Interviewer: How does a binder grip a helical surface where oily side chains lie among charged ones? That is the problem posed by this TetR family transcriptional regulator from Chloroflexota.

Target: MGKRRWLNCELVIGRAMVMADAAGSATAVSLTALAESLDVRALSLYNHVASLEDLQHGMAVAGVRLLLDELRVAAVGLVARPSLEAMAHAYGHFAHNHPGIYPLTVRAPEPDDAELGMLAQELV

Starting nanobody: QVQLVESGGGLVQAEGSLRLSCLVSGDIDYALAIGWYRQAPGKQREFVARIYVVTKIDYADSVRGRFTISKDNSKKTLYLQMGSLQPEDTAVYYCRLLSLSGYWGQGTQVTVSS

Co-folded model of the target and the binder:
Amino acid sequence: MGKRRWLNCELVIGRAMVMADAAGSATAVSLTALAESLDVRALSLYNHVASLEDLQHGMAVAGVRLLLDELRVAAVGLVARPSLEAMAHAYGHFAHNHPGIYPLTVRAPEPDDAELGMLAQELV
Amino acid sequence: QVQLVESGGGLVQAEGSLRLSCLVSGDIDYALAIGWYRQAPGKQREFVARIYVVTKIDYADSVRGRFTISKDNSKKTLYLQMGSLQPEDTAVYYCRLLSLSGYWGQGTQVTVSS
């Protein structure tokens, strides 16, 4: 009697990130637990992620994007030292408030050149 | 897919109170947090208050003790109760959903007169 749910990458990756932060660790997220959380069969998840490693990579990339957005919001309208100071505070708040996701953002992923270029450009 | 609609702004006297609402439409099971930001004329948009999915609440130092954030999941509504309002609280207040796609509302004006 589970309810029908439409899956997409944002729902799958985003839910996993919610679970990681709720547990305080990404290691609490398994494909079985994620499927239960979404009220779907584990087989349905394979349409969106190939493996647990693929899920963790997606979470890491998404986590970096969220961190960059928080830094960007903090620095809006600021330049030079005030901008760096605002971003440093936002970084600390992100690390504190995202205990499951934050460790993934400090791991060295193996992104392609385009993905790495996009991330590097967003940091300046 | 997700929409955020703020309401409840207006003109209020200093030391007064005001309650802002943010009506959320769409599926937000993947959202990490929801909260409020504000932008005064000529100033940077700044953080005000946020509720994380793990029920942790965070406030900017400038509003701590005066503002209270809350939500009603049955009404899909986020609230900001603002008390002891001062002229420097004058701004457009925005609702924001922290998720992969990121969503902002259109904002509601709050004006505090002396």

Designer: It has to cover nonpolar patches without stranding charges away from water. The structures are models, and every verdict on stronger, weaker or unchanged binding comes from computation rather than measurement. Numbering runs sequentially along each chain, not by an antibody scheme.

Interviewer: The first round tries L32K, in the binder's CDR1 loop. What happens?

Designer: It ranks far worse. Leu32 rests against the target's Met17, Val18 and Ile101, and with lysine no reliable pose emerges. Burying a charge in that oily patch is probably too costly.

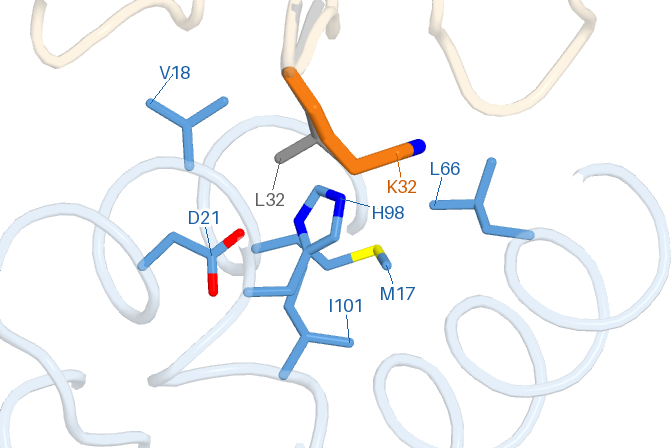
L32K overlaid on the earlier pose near Met17, Val18 and Ile101, with the old side chain gray, the new one orange and target residues blue. Here and below, any dashes link polar atoms that lie close in one sampled model; a bond that most other predictions lack is treated as absent in the text.

Interviewer: And D29W, in the same loop?

Designer: That is expected to hurt. Asp29 forms a salt bridge with the target's Arg5 and a backbone hydrogen bond to Arg15. Tryptophan cannot replace the charge pairing, and the variant's placement becomes uncertain.

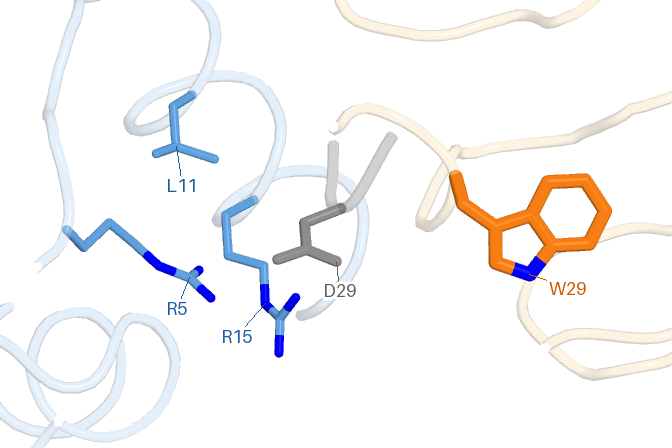
D29W overlaid on the earlier pose, beside the target's Arg5, Leu11 and Arg15.

Interviewer: What about L98R, in CDR3?

Designer: It is predicted to be tolerated. Arginine keeps leucine's contact with the target's Leu66 and adds a salt bridge to Glu70. However, the binder's Arg50 loses its own bridge to Glu70, so this may be just a trade. The starting sequence remains the working design.

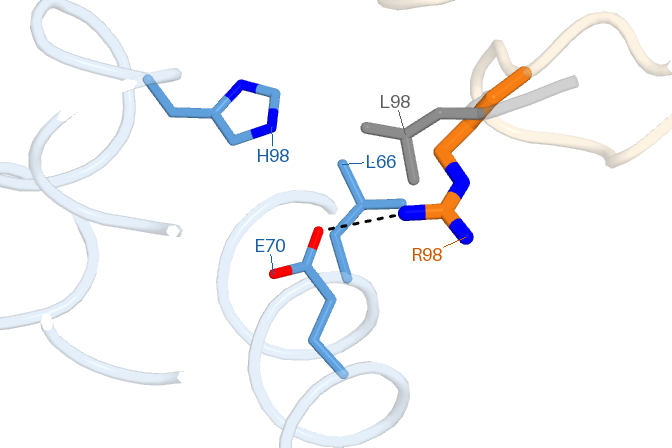
L98R with the target's Leu66, Glu70 and His98.

Interviewer: Back in CDR1, how does A31I fare?

Designer: It ranks about the same. Alanine only grazes the target's Val18, and isoleucine does no more, so the extra bulk seems to find nothing to fill. It is not carried forward.

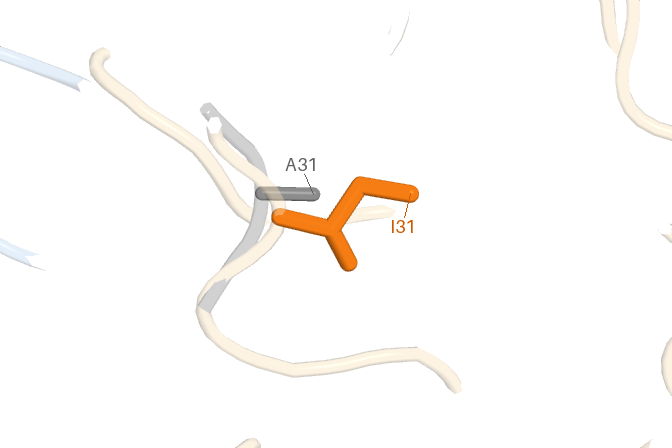
A31I, with no target residue near enough to be drawn.

Interviewer: Next door, what does L32F do?

Designer: The variant is much less likely to bind, by the model. Leucine's fit against the target's Met17, Val18 and Ile101 gives way to no dependable pose. Phenylalanine is nonpolar too, so its broad, rigid ring is the likely problem.

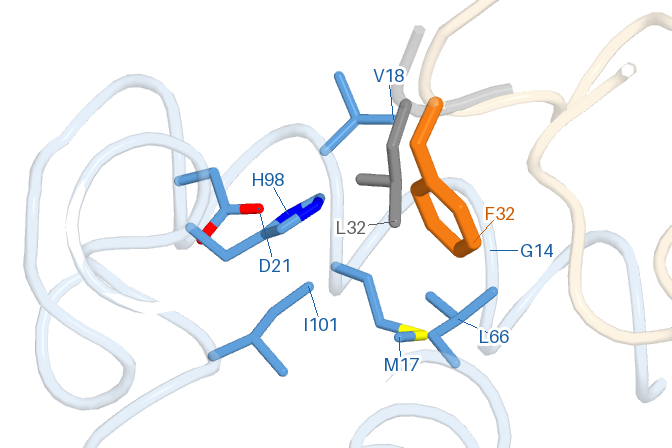
L32F among target residues including Met17, Val18 and Ile101.

Interviewer: How about Y30L, also in CDR1?

Designer: It ranks far better and becomes the working design. Tyrosine lies against the target's Leu11 and Gly14, while leucine lies against Leu11 and Arg15. The binder's Val53 also reaches the target's Asp21, although hydrogen bonds from binder residues Asp29 and Ser101 disappear. A compact nonpolar side chain may seat more easily against this helix.

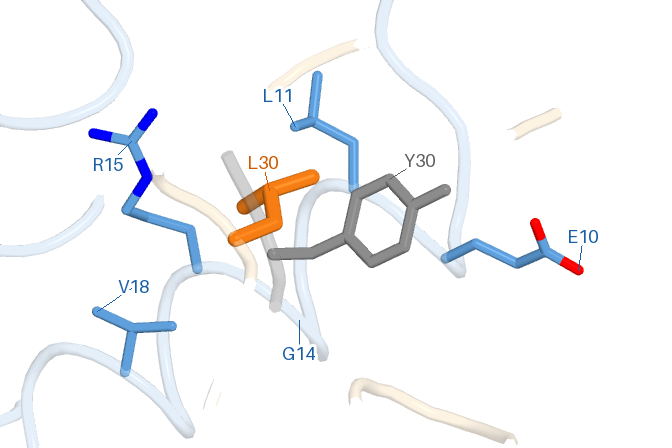
Y30L beside the target's Leu11, Gly14 and Arg15.

Interviewer: Moving to CDR2, what comes of Y52R?

Designer: It is predicted to impair binding severely. Tyr52 touches the target's Asn97 and His98, but arginine keeps only Asn97, and the binder's Lys56 loses its hydrogen bonds to the target's His96 and Asn97. Another positive charge near that lysine may unsettle the loop.

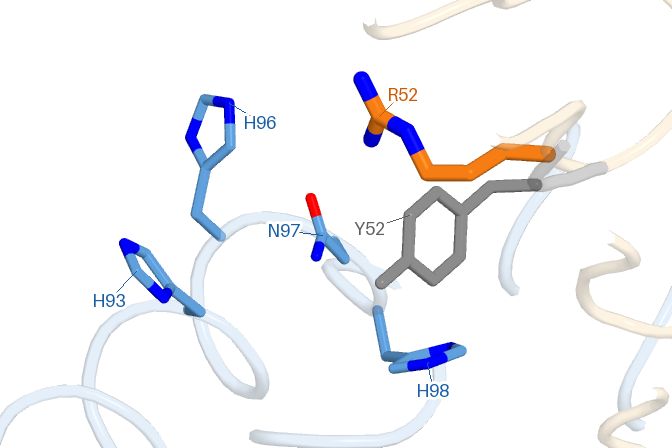
Y52R with the target's His93, His96, Asn97 and His98.

Interviewer: And S101W, in CDR3?

Designer: This substitution is expected to help, and it joins the working design. By now Ser101 merely brushes the target's Leu66. Tryptophan lies against the target's Arg65, and the binder's Leu100 gains a backbone hydrogen bond to that same residue. An aromatic face suits arginine's long chain and flat, charged tip, which plausibly explains the gain.

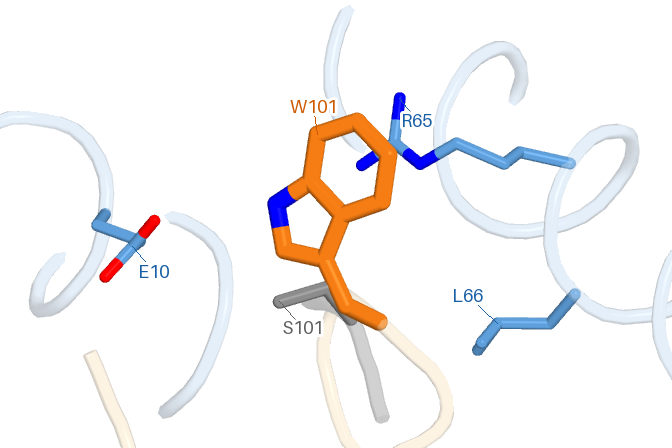
S101W with the target's Glu10, Arg65 and Leu66.

Interviewer: What does the model make of L32M?

Designer: It ranks worse. Methionine keeps leucine's contacts with the target's Met17, Val18 and Ile101 and extends to Asp21, but the binder's Leu30 slips from Leu11 and Gly14 toward Val18. The longer, more flexible chain seems to fit at its neighbor's expense, so Leu32 stays.

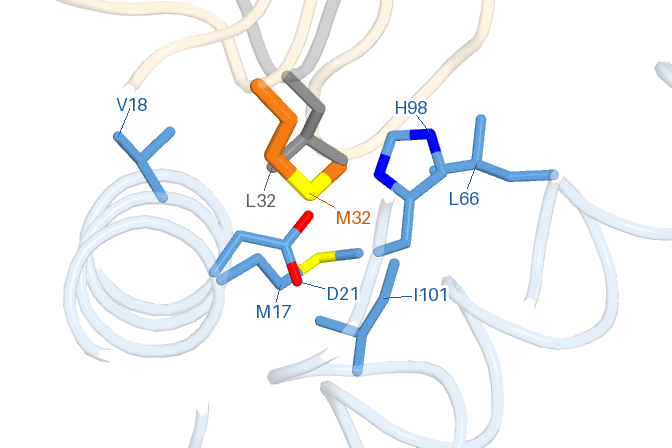
L32M near the target's Met17, Val18, Asp21 and Ile101.

Interviewer: The next round tries Y52L, in CDR2. How does it do?

Designer: It is predicted to be advantageous and is carried forward. Tyrosine here hydrogen-bonds to the target's His93 and touches Asn97 and His98, whereas leucine touches only Asn97. Elsewhere, the binder's Val53 gains contact with the target's Val18 and Ala22, and its Asp27 pairs with Arg5, though some other contacts go. Perhaps a smaller, uncharged side chain lets the loops settle. Arginine also retained only Asn97, so shedding the ring cannot be the whole explanation.

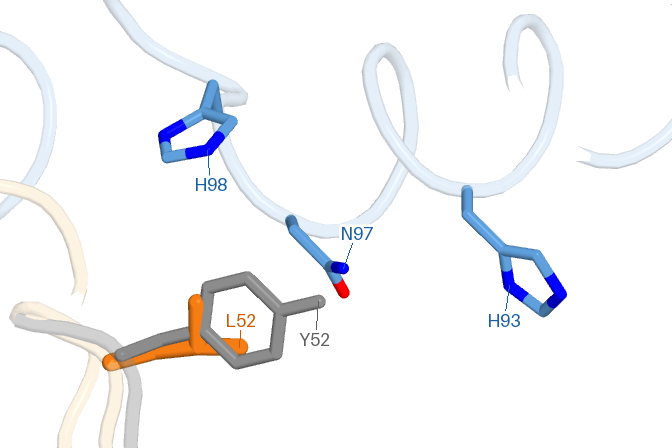
Y52L with the target's His93, Asn97 and His98.

Interviewer: What follows from R96E, in CDR3?

Designer: The design becomes far less likely to bind, by the model. The binder's Arg96 forms salt bridges with the target's Asp69 and Glu70, while glutamate makes no lasting contact. Reversing the charge presumably turns attraction into repulsion.

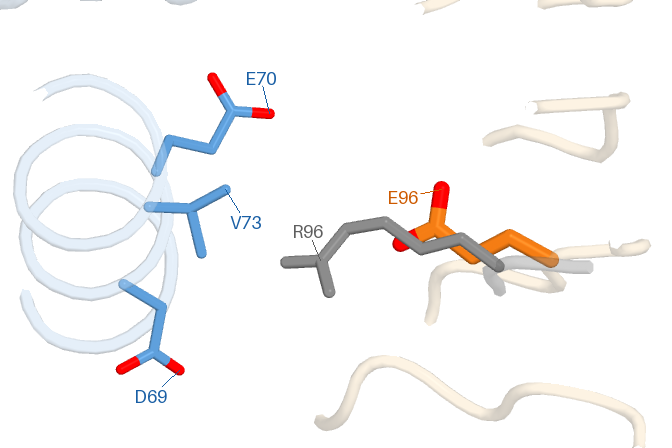
R96E opposite the target's Asp69, Glu70 and Val73.

Interviewer: And A33P, in CDR1?

Designer: It is predicted to be very damaging. Ala33 hardly reaches the target's His98, yet proline leaves no trustworthy pose. So faint a contact cannot account for that. Proline restricts the backbone and removes its amide hydrogen, which could distort the segment carrying the binder's Leu32.

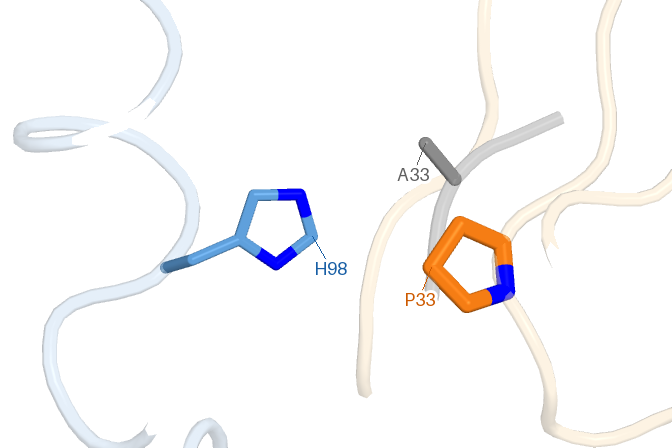
A33P near the target's His98.

Interviewer: Where does G102I, in CDR3, come out?

Designer: It ranks worse. Glycine skims the target's Leu66 and Asp69, and isoleucine presses against both. But the binder's Arg96 loses its bridge to Asp69, and its Leu100 leaves the target's Gly14. The added bulk appears to displace more useful interactions.

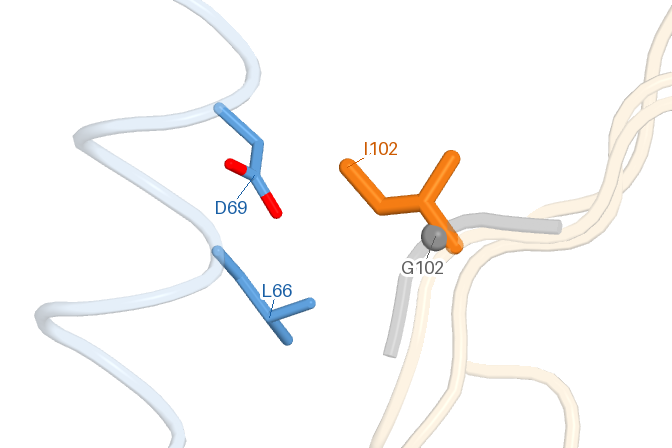
G102I beside the target's Leu66 and Asp69.

Interviewer: L98R comes up again, on the current working design. What is the result?

Designer: This time it ranks far worse. Arginine keeps the contact with the target's Leu66 and adds salt bridges to Asp69 and Glu70, but the binder's Leu100 loses its backbone bond to Arg65, and its Val53 leaves Ala22. Those interactions arrived with substitutions kept since the earlier attempt, so there may now be more to disturb. The binder's Arg96 also already serves those acids in the working design.

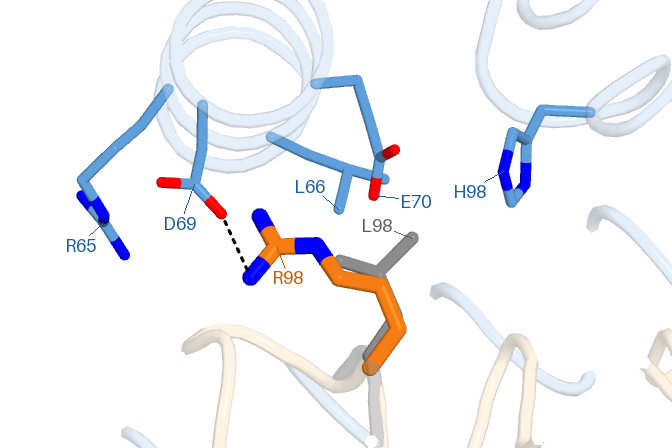
L98R with the target's Arg65, Leu66, Asp69 and Glu70.

Interviewer: What about R96A, in the same loop?

Designer: It is expected to hurt badly. Alanine cannot make arginine's bridges to the target's Asp69 and Glu70, and the model finds no convincing pose. Since alanine brings no repulsion, losing the arginine appears sufficient to do the harm.

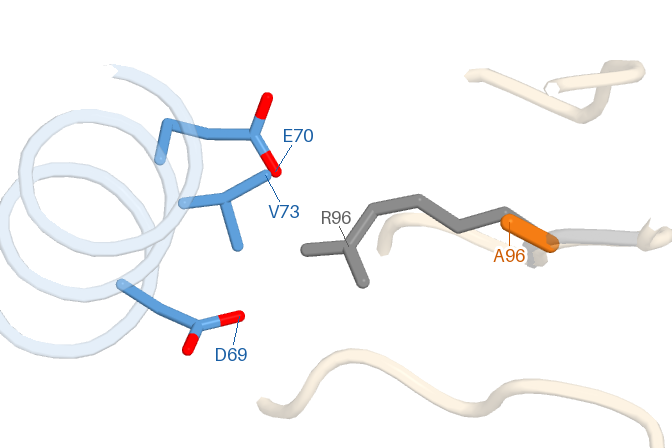
R96A overlaid on the earlier pose, opposite the target's Asp69, Glu70 and Val73.

Interviewer: Returning to CDR1, how does L30S fare?

Designer: The prediction is that it greatly impairs binding. Leu30 covers the target's Leu11, Gly14 and Arg15, which serine scarcely reaches, and the binder's Asp27 loses its bridge to Arg5. Alongside the tyrosine result, this suggests a need for medium nonpolar bulk rather than simply a smaller residue.

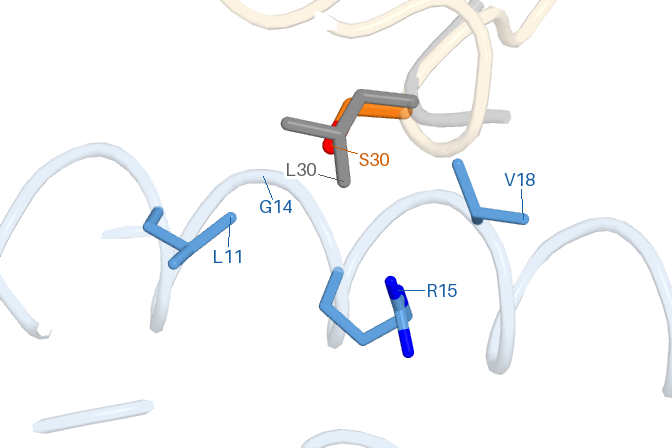
L30S with the target's Leu11, Gly14, Arg15 and Val18.

Interviewer: And its neighbor, with D29L?

Designer: That ranks far worse. Asp29 now only brushes the target's Arg15 and Val18, yet leucine gives no reliable pose, so direct contacts do not explain the drop. As tryptophan also ranks worse here, aspartate may support the loop's shape or complement the nearby positive charge.

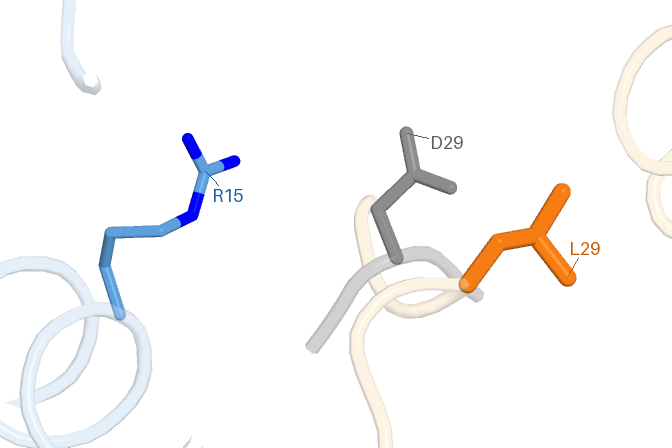
D29L overlaid on the earlier pose, near the target's Arg15.

Interviewer: What happens with L100R, in CDR3?

Designer: It is predicted to be highly damaging. Leu100 nestles against the target's Glu10, Ile13 and Gly14. With arginine the binder adopts a different pose and that packing is lost. The backbone bond to the target's Arg65 survives, but the two positive side chains sit close together, which is probably unfavorable.

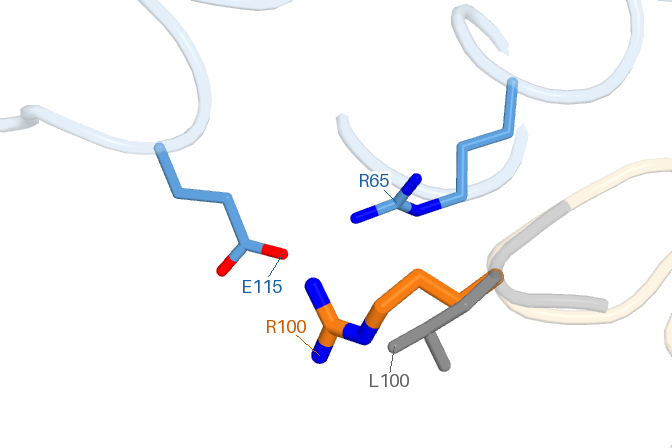
L100R with the earlier binder overlaid on the new pose, near the target's Arg65 and Glu115.

Interviewer: Which design ranks best overall?

Designer: The one carrying Y30L, S101W and Y52L. It ranks far better than the start, and its interface is predicted with confidence.

Final nanobody: QVQLVESGGGLVQAEGSLRLSCLVSGDIDLALAIGWYRQAPGKQREFVARILVVTKIDYADSVRGRFTISKDNSKKTLYLQMGSLQPEDTAVYYCRLLSLWGYWGQGTQVTVSS

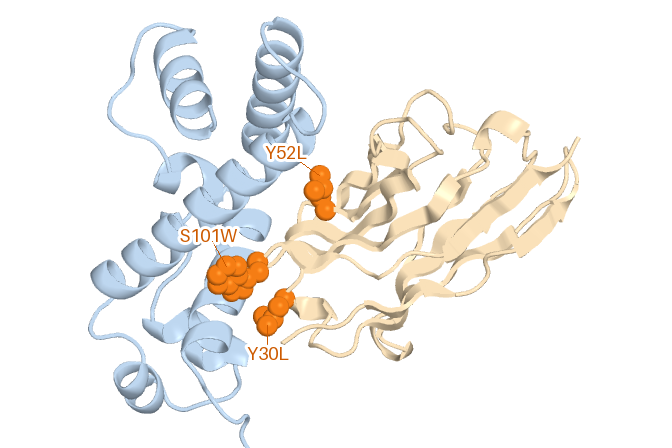
The whole final complex, with the target pale blue, the binder pale orange and side chains that differ from the start as orange spheres.

Interviewer: So what does this target want from a binder?

Designer: The predictions favor medium-sized nonpolar side chains against its helices. The binder's Leu30 covers the target's Leu11, Gly14 and Arg15, Leu32 meets Met17 and Val18, Leu98 meets Leu66, and Leu100 lies against Glu10, Ile13 and Gly14. In CDR2 they favor leucine at 52, beside the target's Asn97, with the binder's Val53 against Val18, Asp21 and Ala22.

Around that packing, they favor arginine at binder position 96 for the target's Asp69 and Glu70, and tryptophan at 101 against Arg65. The binder's Asp27 pairs with the target's Arg5, though that position is untested.

They favor keeping the binder's Asp29, Ala33 and Gly102, even though these make little direct contact. They disfavor positive charge at binder positions 32, 52 and 100, and at 98 once the other substitutions are in place, along with a ring or longer chain at 32 and a small polar residue at 30. An added contact is not expected to help when it dislodges the ones around it.